# Side-chain swaps in a nanobody against a CdiI immunity protein

The target was a bacterial CdiI immunity protein domain-containing protein.

Target sequence: MSKDTILSKIDSVLLYFHNNSEPMAKTIYDKYFKLKSCIENDNLKYNLINGSVRAYLDAFNDWDNPILGTMGELEKNVALMIESNS

Starting nanobody, numbered sequentially: DVQLVESGGGSVQAGGSLRLSCAASGKTDDILLMGWFRQAPGKEREGVAAGLTYDDATYYADSVKGRFTVSLDNAENTVYLQMNSLKPEDTALYYCAAMPFGTGSNRGGRGIAYWGQGTQVTVSS

The two are predicted to dock like this:
């Protein structure tokens, strides 16, 4: 997955959680926001968003939420990006 | 591109046990989550239990915690639901469900893209 595609999908997650006052939603937003900055600055060292799908499912009961598919894809591709940089 | 086939439904007395199985075939490498939903007559479909394919995390509806156990066999692309201490309120049509990685299905904007045909579980008092 290209860097531009990863950044675009991060933006989709940020938009989904924007202005959500639930504590876990804020935590997810903040992690994805920081991840975006790290990728843009070529400073990606570890997977900041690892466990995001798990964190969502621990906090919320809407297991059919399409944002989970996007978040899971990003967790996987960010891990691959880090592996290729090592 | 994924087909889900459930088995193991049936009728049992309250306090009994059943084990449901769901075999996935097709492009199964693309699956993030597998699990079970159920729908009782006159009620909305509800999540029962689910597991993530890439770690050990499992999730349960409060009504089944401690009684039901979901497990994934990634080598066989199969999800199981062990149902113990069954109650009449567990009576429902049980559906196997799978969510792919990536942006959702072509329809409805749902995360779950693949559903089995359902297997009936009936618990008599």
């Amino acid at each position: 997955m290209s860097k531009d595609t990863i950044l675009s999908k991060i933006d989709s997650v940020l938009l989904y959680f924007h202005n959500n006052s639930e504590p876990m939603a804020k935590t997810i937003y903040d992690k994805y926001f920081k991840l975006k900055s790290c990728i843009e600055n070529d400073n990606l060292k570890y997977n900041l968003i690892n466990g995001s799908v798990r964190a969502y499912l621990d906090a919320f009961n809407d297991w059919d939420n399409p944002i989970l598919g996007t978040m899971g894809e990003l967790e996987k591709n960010v891990a691959l990006m880090i592996e290729s940089n090592s | 591109d994924v087909q889900l086939v459930e088995s193991g439904g049936g009728s049992v007395q309250a306090g009994g046990s059943l084990r449901l199985s769901c075999a996935a075939s097709g492009k199964t490498d693309d699956i993030l989550l597998m699990g079970w939903f159920r729908q009782a007559p006159g009620k909305e479909r509800e999540g029962v239990a689910a597991g993530l394919t890439y770690d050990d995390a499992t999730y349960y509806a409060d009504s089944v915690k401690g009684r039901f156990t979901v497990s994934l066999d990634n080598a066989e692309n199969t999800v199981y639901l062990q149902m113990n201490s069954l109650k009449p309120e567990d009576t429902a049509l049980y559906y196997c469900a799978a969510m792919p990685f990536g942006t959702g299905s072509n329809r409805g904007g749902r995360g779950i893209a693949y559903w089995g045909q359902g297997t009936q579980v009936t618990v008599s008092s």

All complexes were modelled, so the structures and binding outcomes are predictions, not measurements.

## S105Y

Introducing S105Y into the binder lowered its predicted affinity. Neither serine nor tyrosine at this CDR3 position held a stable contact with the target. Nearby, binder T103 lost its hydrogen bond to target K9, so the larger ring may have disturbed the loop. The starting design remained the parent.

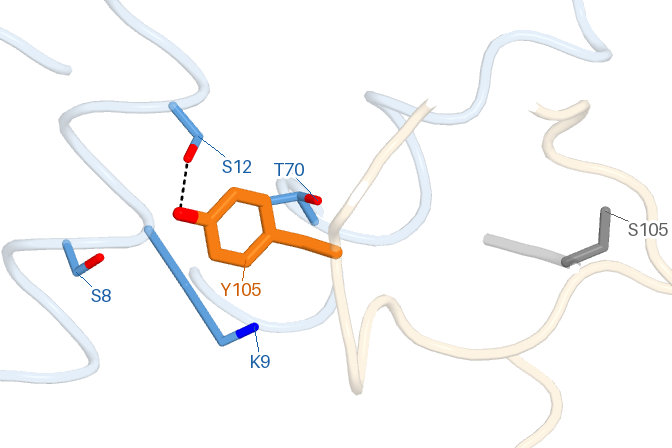
S105Y near target S8, K9, S12 and T70, with the old binder overlaid on the new pose (old side chain gray, new orange, target residues blue). Here and below, any dashes link polar atoms that lie close in one sampled model; the text counts only contacts that most of the models share.

## M99Q+F101Y+R110S

M99Q+F101Y+R110S was favorable for predicted binding. In CDR3, M99 had rested against target D64 and L68, whereas the amide of Q99 hydrogen-bonded to the backbone of target W63 and G69. Y101 kept the ring against target G72 and exchanged E73 for K76. S110 only grazed target D64, where arginine had packed.

Binder L33 and F37 gained contact with target W63, and F37 also with D64, while binder T103 lost its bond to target K9. A closer fit around W63 may have helped, but no swap could be credited alone. This design became the parent.

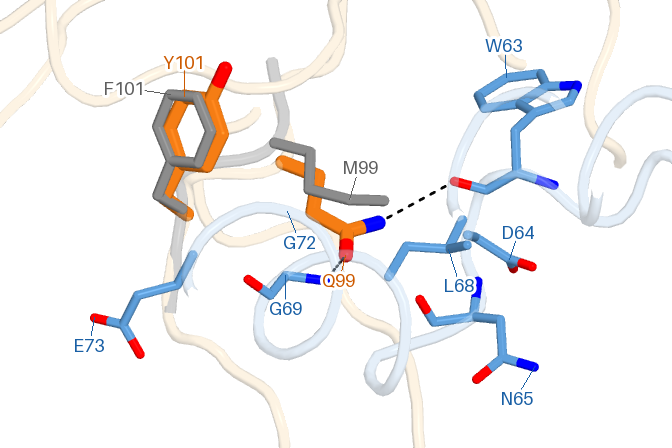
M99Q and F101Y with target W63, D64, L68, G69, G72 and E73.

## N106Y

With N106Y, predicted binding held steady. The CDR3 asparagine had made no lasting contact, and the tyrosine reached target Y16. This added aromatic contact brought no evident benefit, and the swap was not kept.

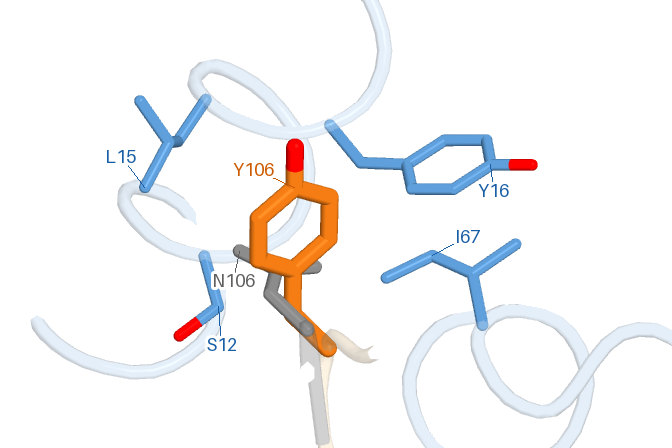
N106Y beside target S12, L15, Y16 and I67.

## L32K+G104F+G108S

L32K+G104F+G108S sent predicted binding far below that of the parent. In CDR1, L32 had leaned on target L68, but lysine lay against G72 instead. In CDR3, F104 made new contacts with target P66, L68 and G69, while position 108 stayed unengaged.

Binder Q99 and G102 both lost their hydrogen bonds to the backbone of target G69, and binder Y60 lost its bond to target N61. The phenylalanine may have crowded the G69 site, although the swaps were not separated. The parent was retained.

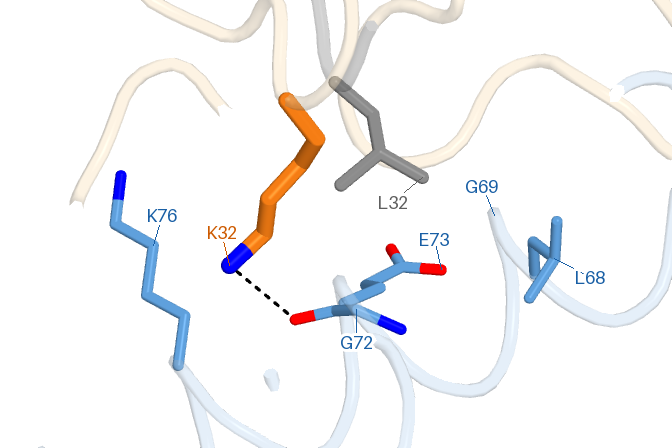
L32K with target L68, G69, G72, E73 and K76.

## Y54W+T103I+S110V

For the Y54W+T103I+S110V variant, modelled binding deteriorated sharply. Tryptophan in CDR2 settled against target V53, which tyrosine had only brushed. In CDR3, I103 lost the light contacts of threonine, and V110 merely skimmed target P66.

Binder Q99 traded its bonds to target W63 and G69 for one to the N65 backbone, and binder G111 lost its backbone bond to target D64. The two β-branched hydrophobic residues may have reshaped CDR3. None of the swaps was kept.

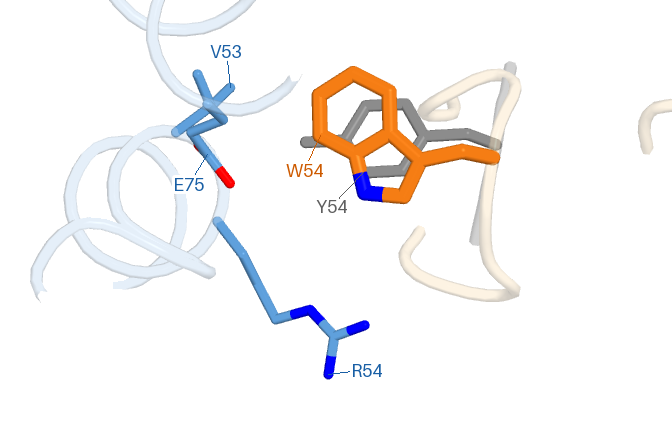
Y54W near target V53, R54 and E75.

## L32G

Relative to the parent, L32G seemed to leave predicted complex formation unaffected. Glycine gave up the contact with target L68, but neighboring binder L33 took it over. Binder Y54 gained a hydrogen bond to target E75, while binder Y59 lost one to target D58. The leucine appeared dispensable, but the parent was unchanged.

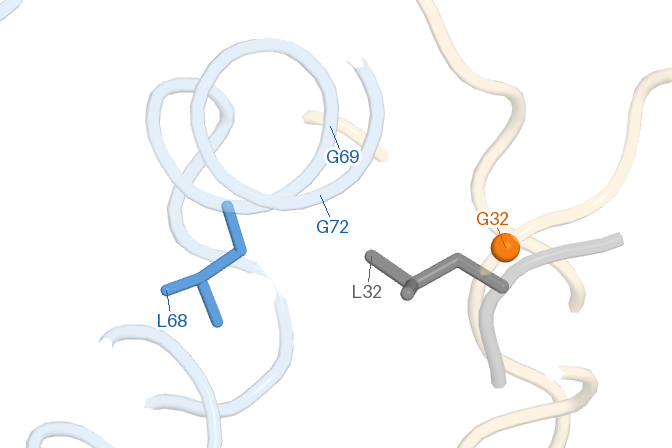
L32G beside target L68, G69 and G72.

## Q99A+Y101L+N106G

Introducing Q99A+Y101L+N106G greatly lowered the computed affinity. Alanine could not replace the hydrogen bonds from Q99 to target W63 and G69 and made no stable contact. L101 still met target G72, with E73 replacing K76, but lacked the flat ring suited to lying over a helical glycine. Position 106 remained out of contact. An emptied site at 99 and the lost ring were both plausible causes, and the design was set aside.

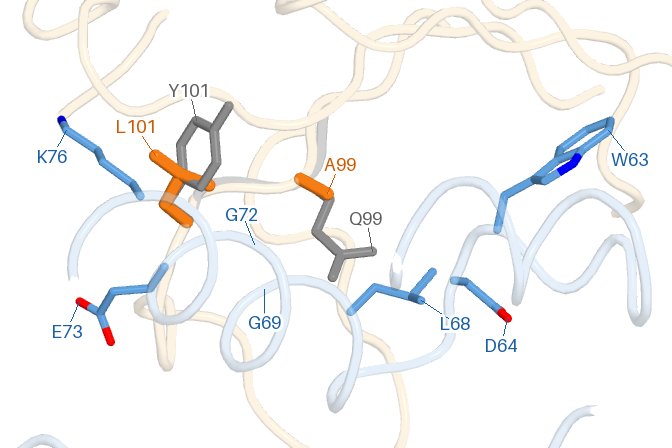
Y101L and Q99A with target W63, D64, L68, G69, G72, E73 and K76.

## S105K

S105K was neutral for predicted binding. Like serine, the lysine found no steady partner on the target. Its flexible chain may have been easier to accommodate than the earlier tyrosine, though that was tested on a different parent. The swap was not carried forward.

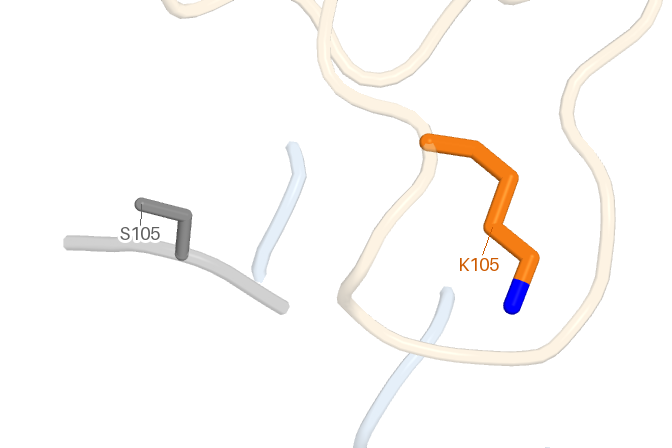
S105K with the old binder overlaid on the new pose and no target residue close enough to be drawn.

## Q99M+S105Y+N106Y

With Q99M+S105Y+N106Y, predicted binding worsened. Methionine replaced the glutamine's hydrogen bonds with packing against target D64 and L68. Y105 grazed target P66, and Y106 met target S12 and I67. Binder L33 left target W63, and binder Y59 and Y60 lost hydrogen bonds to target D58 and N61, respectively.

S105Y had already been unfavorable alone and N106Y neutral, so the loss could not be assigned simply to Q99M. The parent was retained.

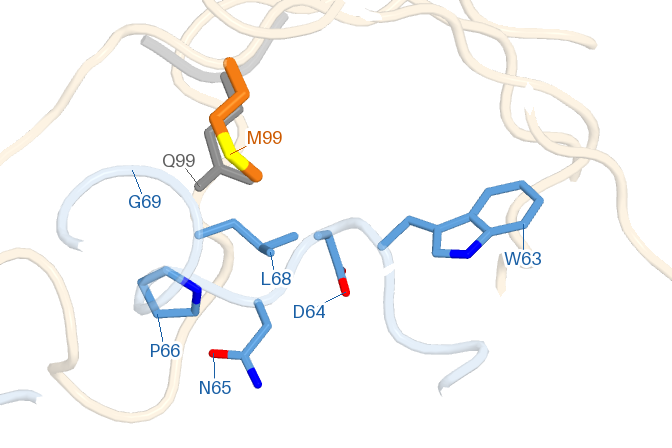
Q99M with target W63, D64, N65, P66, L68 and G69.

## Q99Y+Y101E+G111Y

Q99Y+Y101E+G111Y left predicted binding far below that of the parent. The complex could not be modelled reliably, so the new contacts were unknown. The swaps put bulky rings at 99 and 111, which had bonded to the target backbone, and an acid near target E73. Crowding and charge repulsion were possible explanations. The design was dropped.

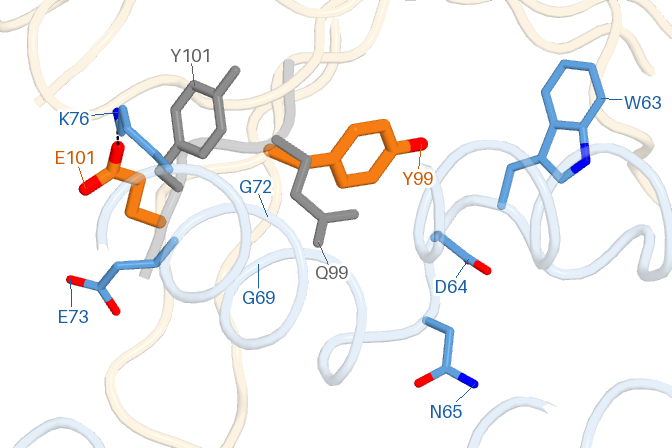
Q99Y and Y101E in an uncertain pose near target W63, D64, G69, G72, E73 and K76.

## T103E

For the T103E variant, modelled binding persisted essentially unchanged. Threonine had lightly touched target P66, G69 and T70, and glutamate made no stable contact, even with target K9 nearby. This side chain seemed to contribute little, and the parent stayed.

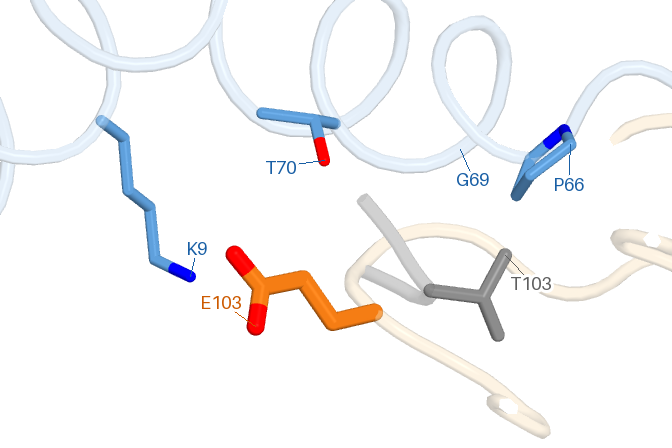
T103E near target K9, P66, G69 and T70.

## G111R

Relative to the parent, G111R was predicted to disfavor complex formation. The CDR3 glycine had formed a backbone-to-backbone hydrogen bond with target D64. Arginine lay against D64 but lost that bond and formed no salt bridge. Binder Y59 also shifted from target D58 toward N61. A side chain at 111 probably hindered the close approach of the two backbones, and the swap was not kept.

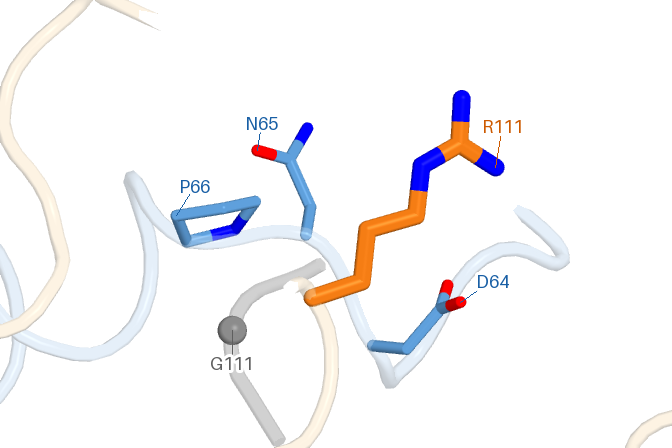
G111R beside target D64, N65 and P66.

## A57G

Introducing A57G into the binder raised its predicted affinity. The CDR2 alanine had pressed against target R54, which glycine only skimmed. The salt bridge to R54 passed from binder D55 to D56, and binder Y54 gained a hydrogen bond to target E75. Binder Y59 left target D58 and bonded to the backbone of target N61.

Removing the methyl group apparently let CDR2 settle differently. The E75 bond was probably not the whole explanation, since it had also appeared with the neutral L32G. This design became the parent.

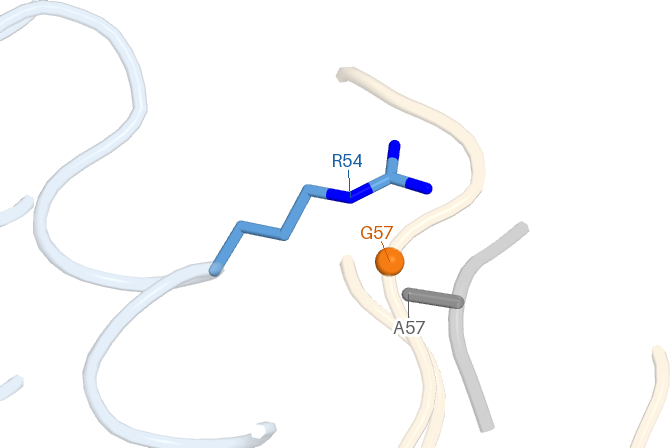
A57G next to target R54.

## G57A+N106R+G111T

G57A+N106R+G111T was strongly unfavorable for predicted binding. Alanine again met target R54, the salt bridge returned from binder D56 to D55, and binder Y54 lost its bond to target E75. R106, like asparagine, stayed unengaged. T111 lost the backbone bond to target D64 and only brushed P66. The design thus reversed a favorable swap and altered a sensitive glycine, and both probably contributed. The parent was retained.

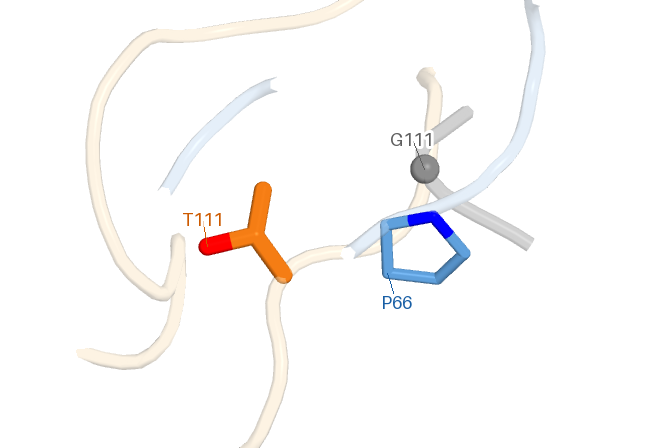
G111T near target P66, with the old binder overlaid on the new pose.

## Y54F+Y59F+S105R

With Y54F+Y59F+S105R, predicted binding declined. Both CDR2 tyrosines lost their hydroxyls, and with them the hydrogen bonds from position 54 to target E75 and from 59 to the target N61 backbone. F54 rested on target V53, and F59 on target R54, L57, D58 and W63. R105 made no stable contact, and binder A97 and I112 left target W63. Ring packing apparently did not replace the polar contacts, though no swap was isolated. None was kept.

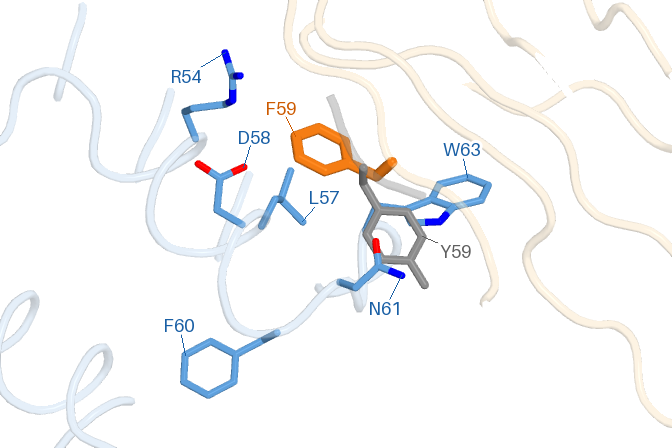
Y59F among target R54, L57, D58, F60, N61 and W63.

## G111H

G111H on the binder drove predicted binding steeply down from the parent. Histidine lay against target P66, and the backbone bond to target D64 disappeared. Binder Q99 also lost its bonds to target W63 and G69, suggesting that the disturbance spread through CDR3. Glycine was retained.

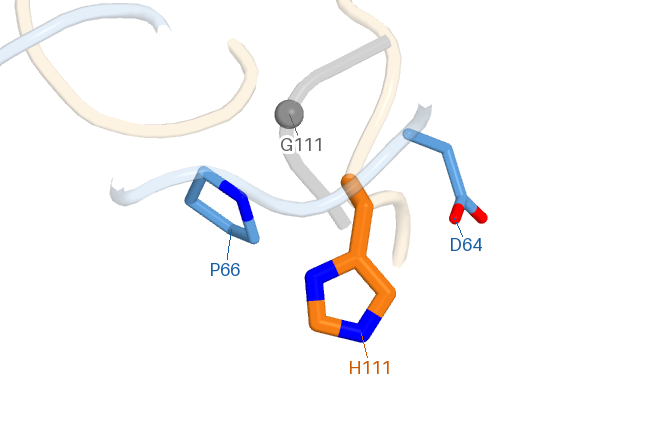
G111H beside target D64 and P66.

## L33I+Q99M+S105K

For the L33I+Q99M+S105K variant, modelled binding stayed about level. In CDR1, I33 preserved the leucine's contacts with target W63 and L68, although binder L32 left L68. M99 again exchanged hydrogen bonds for packing against target D64 and L68, and K105 was unengaged. Glutamine at 99 therefore appeared replaceable by a similarly long, unbranched residue in this setting. The parent was unchanged.

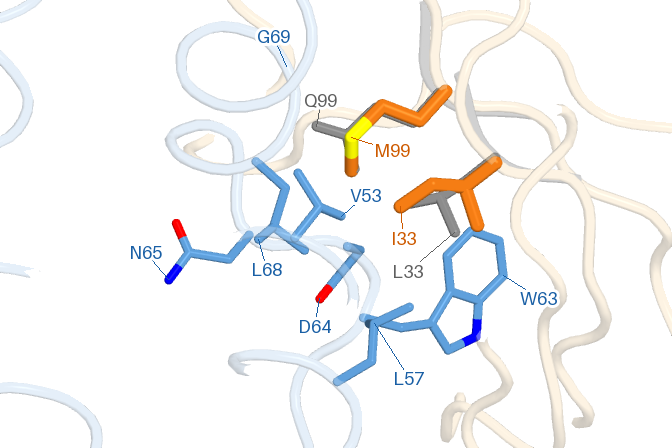
Q99M and L33I with target V53, L57, W63, D64, L68 and G69.

## A57G+M99Q+F101Y+R110S

The best design overall carried A57G+M99Q+F101Y+R110S. It was predicted to bind far better than the starting nanobody, with a confidently modelled interface.

Final sequence: DVQLVESGGGSVQAGGSLRLSCAASGKTDDILLMGWFRQAPGKEREGVAAGLTYDDGTYYADSVKGRFTVSLDNAENTVYLQMNSLKPEDTALYYCAAQPYGTGSNRGGSGIAYWGQGTQVTVSS

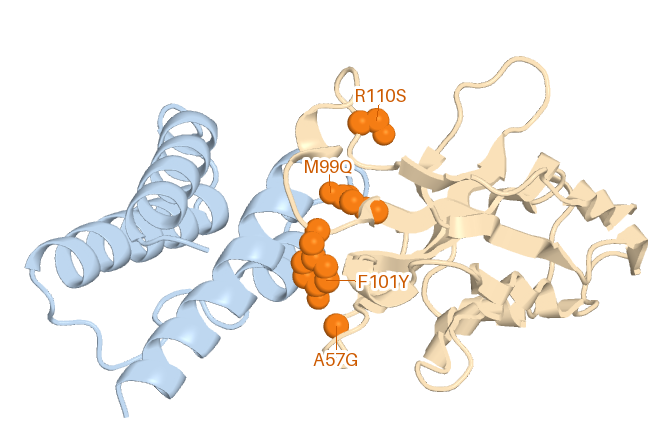
The final complex, with the target pale blue, the binder pale orange and the side chains changed by A57G+M99Q+F101Y+R110S as orange spheres.

The predictions favored a binder that enclosed target W63 with hydrophobic and aromatic residues: L33, framework F37, A50, Y59, A97 and I112. In CDR3, they favored glycine at 111 and 102, whose backbones bonded to target D64 and G69, respectively. Position 99 suited glutamine or methionine, and the better designs kept an aromatic ring at 101 over target G72.

In CDR2, the favored arrangement had glycine at 57, an aspartate paired with target R54, and L52 against target V53, R54 and L57. Binder tyrosines 54 and 59 offered their hydroxyls to target E75 and N61.

The predictions argued most consistently against any side chain at binder 111. They also disfavored tyrosine at 105 and combinations that displaced CDR3 from the backbone of target W63, D64 and G69. Binder positions 32, 103 and 106 each tolerated a single swap without predicted gain, and extra peripheral contacts did not make up for a disturbed center.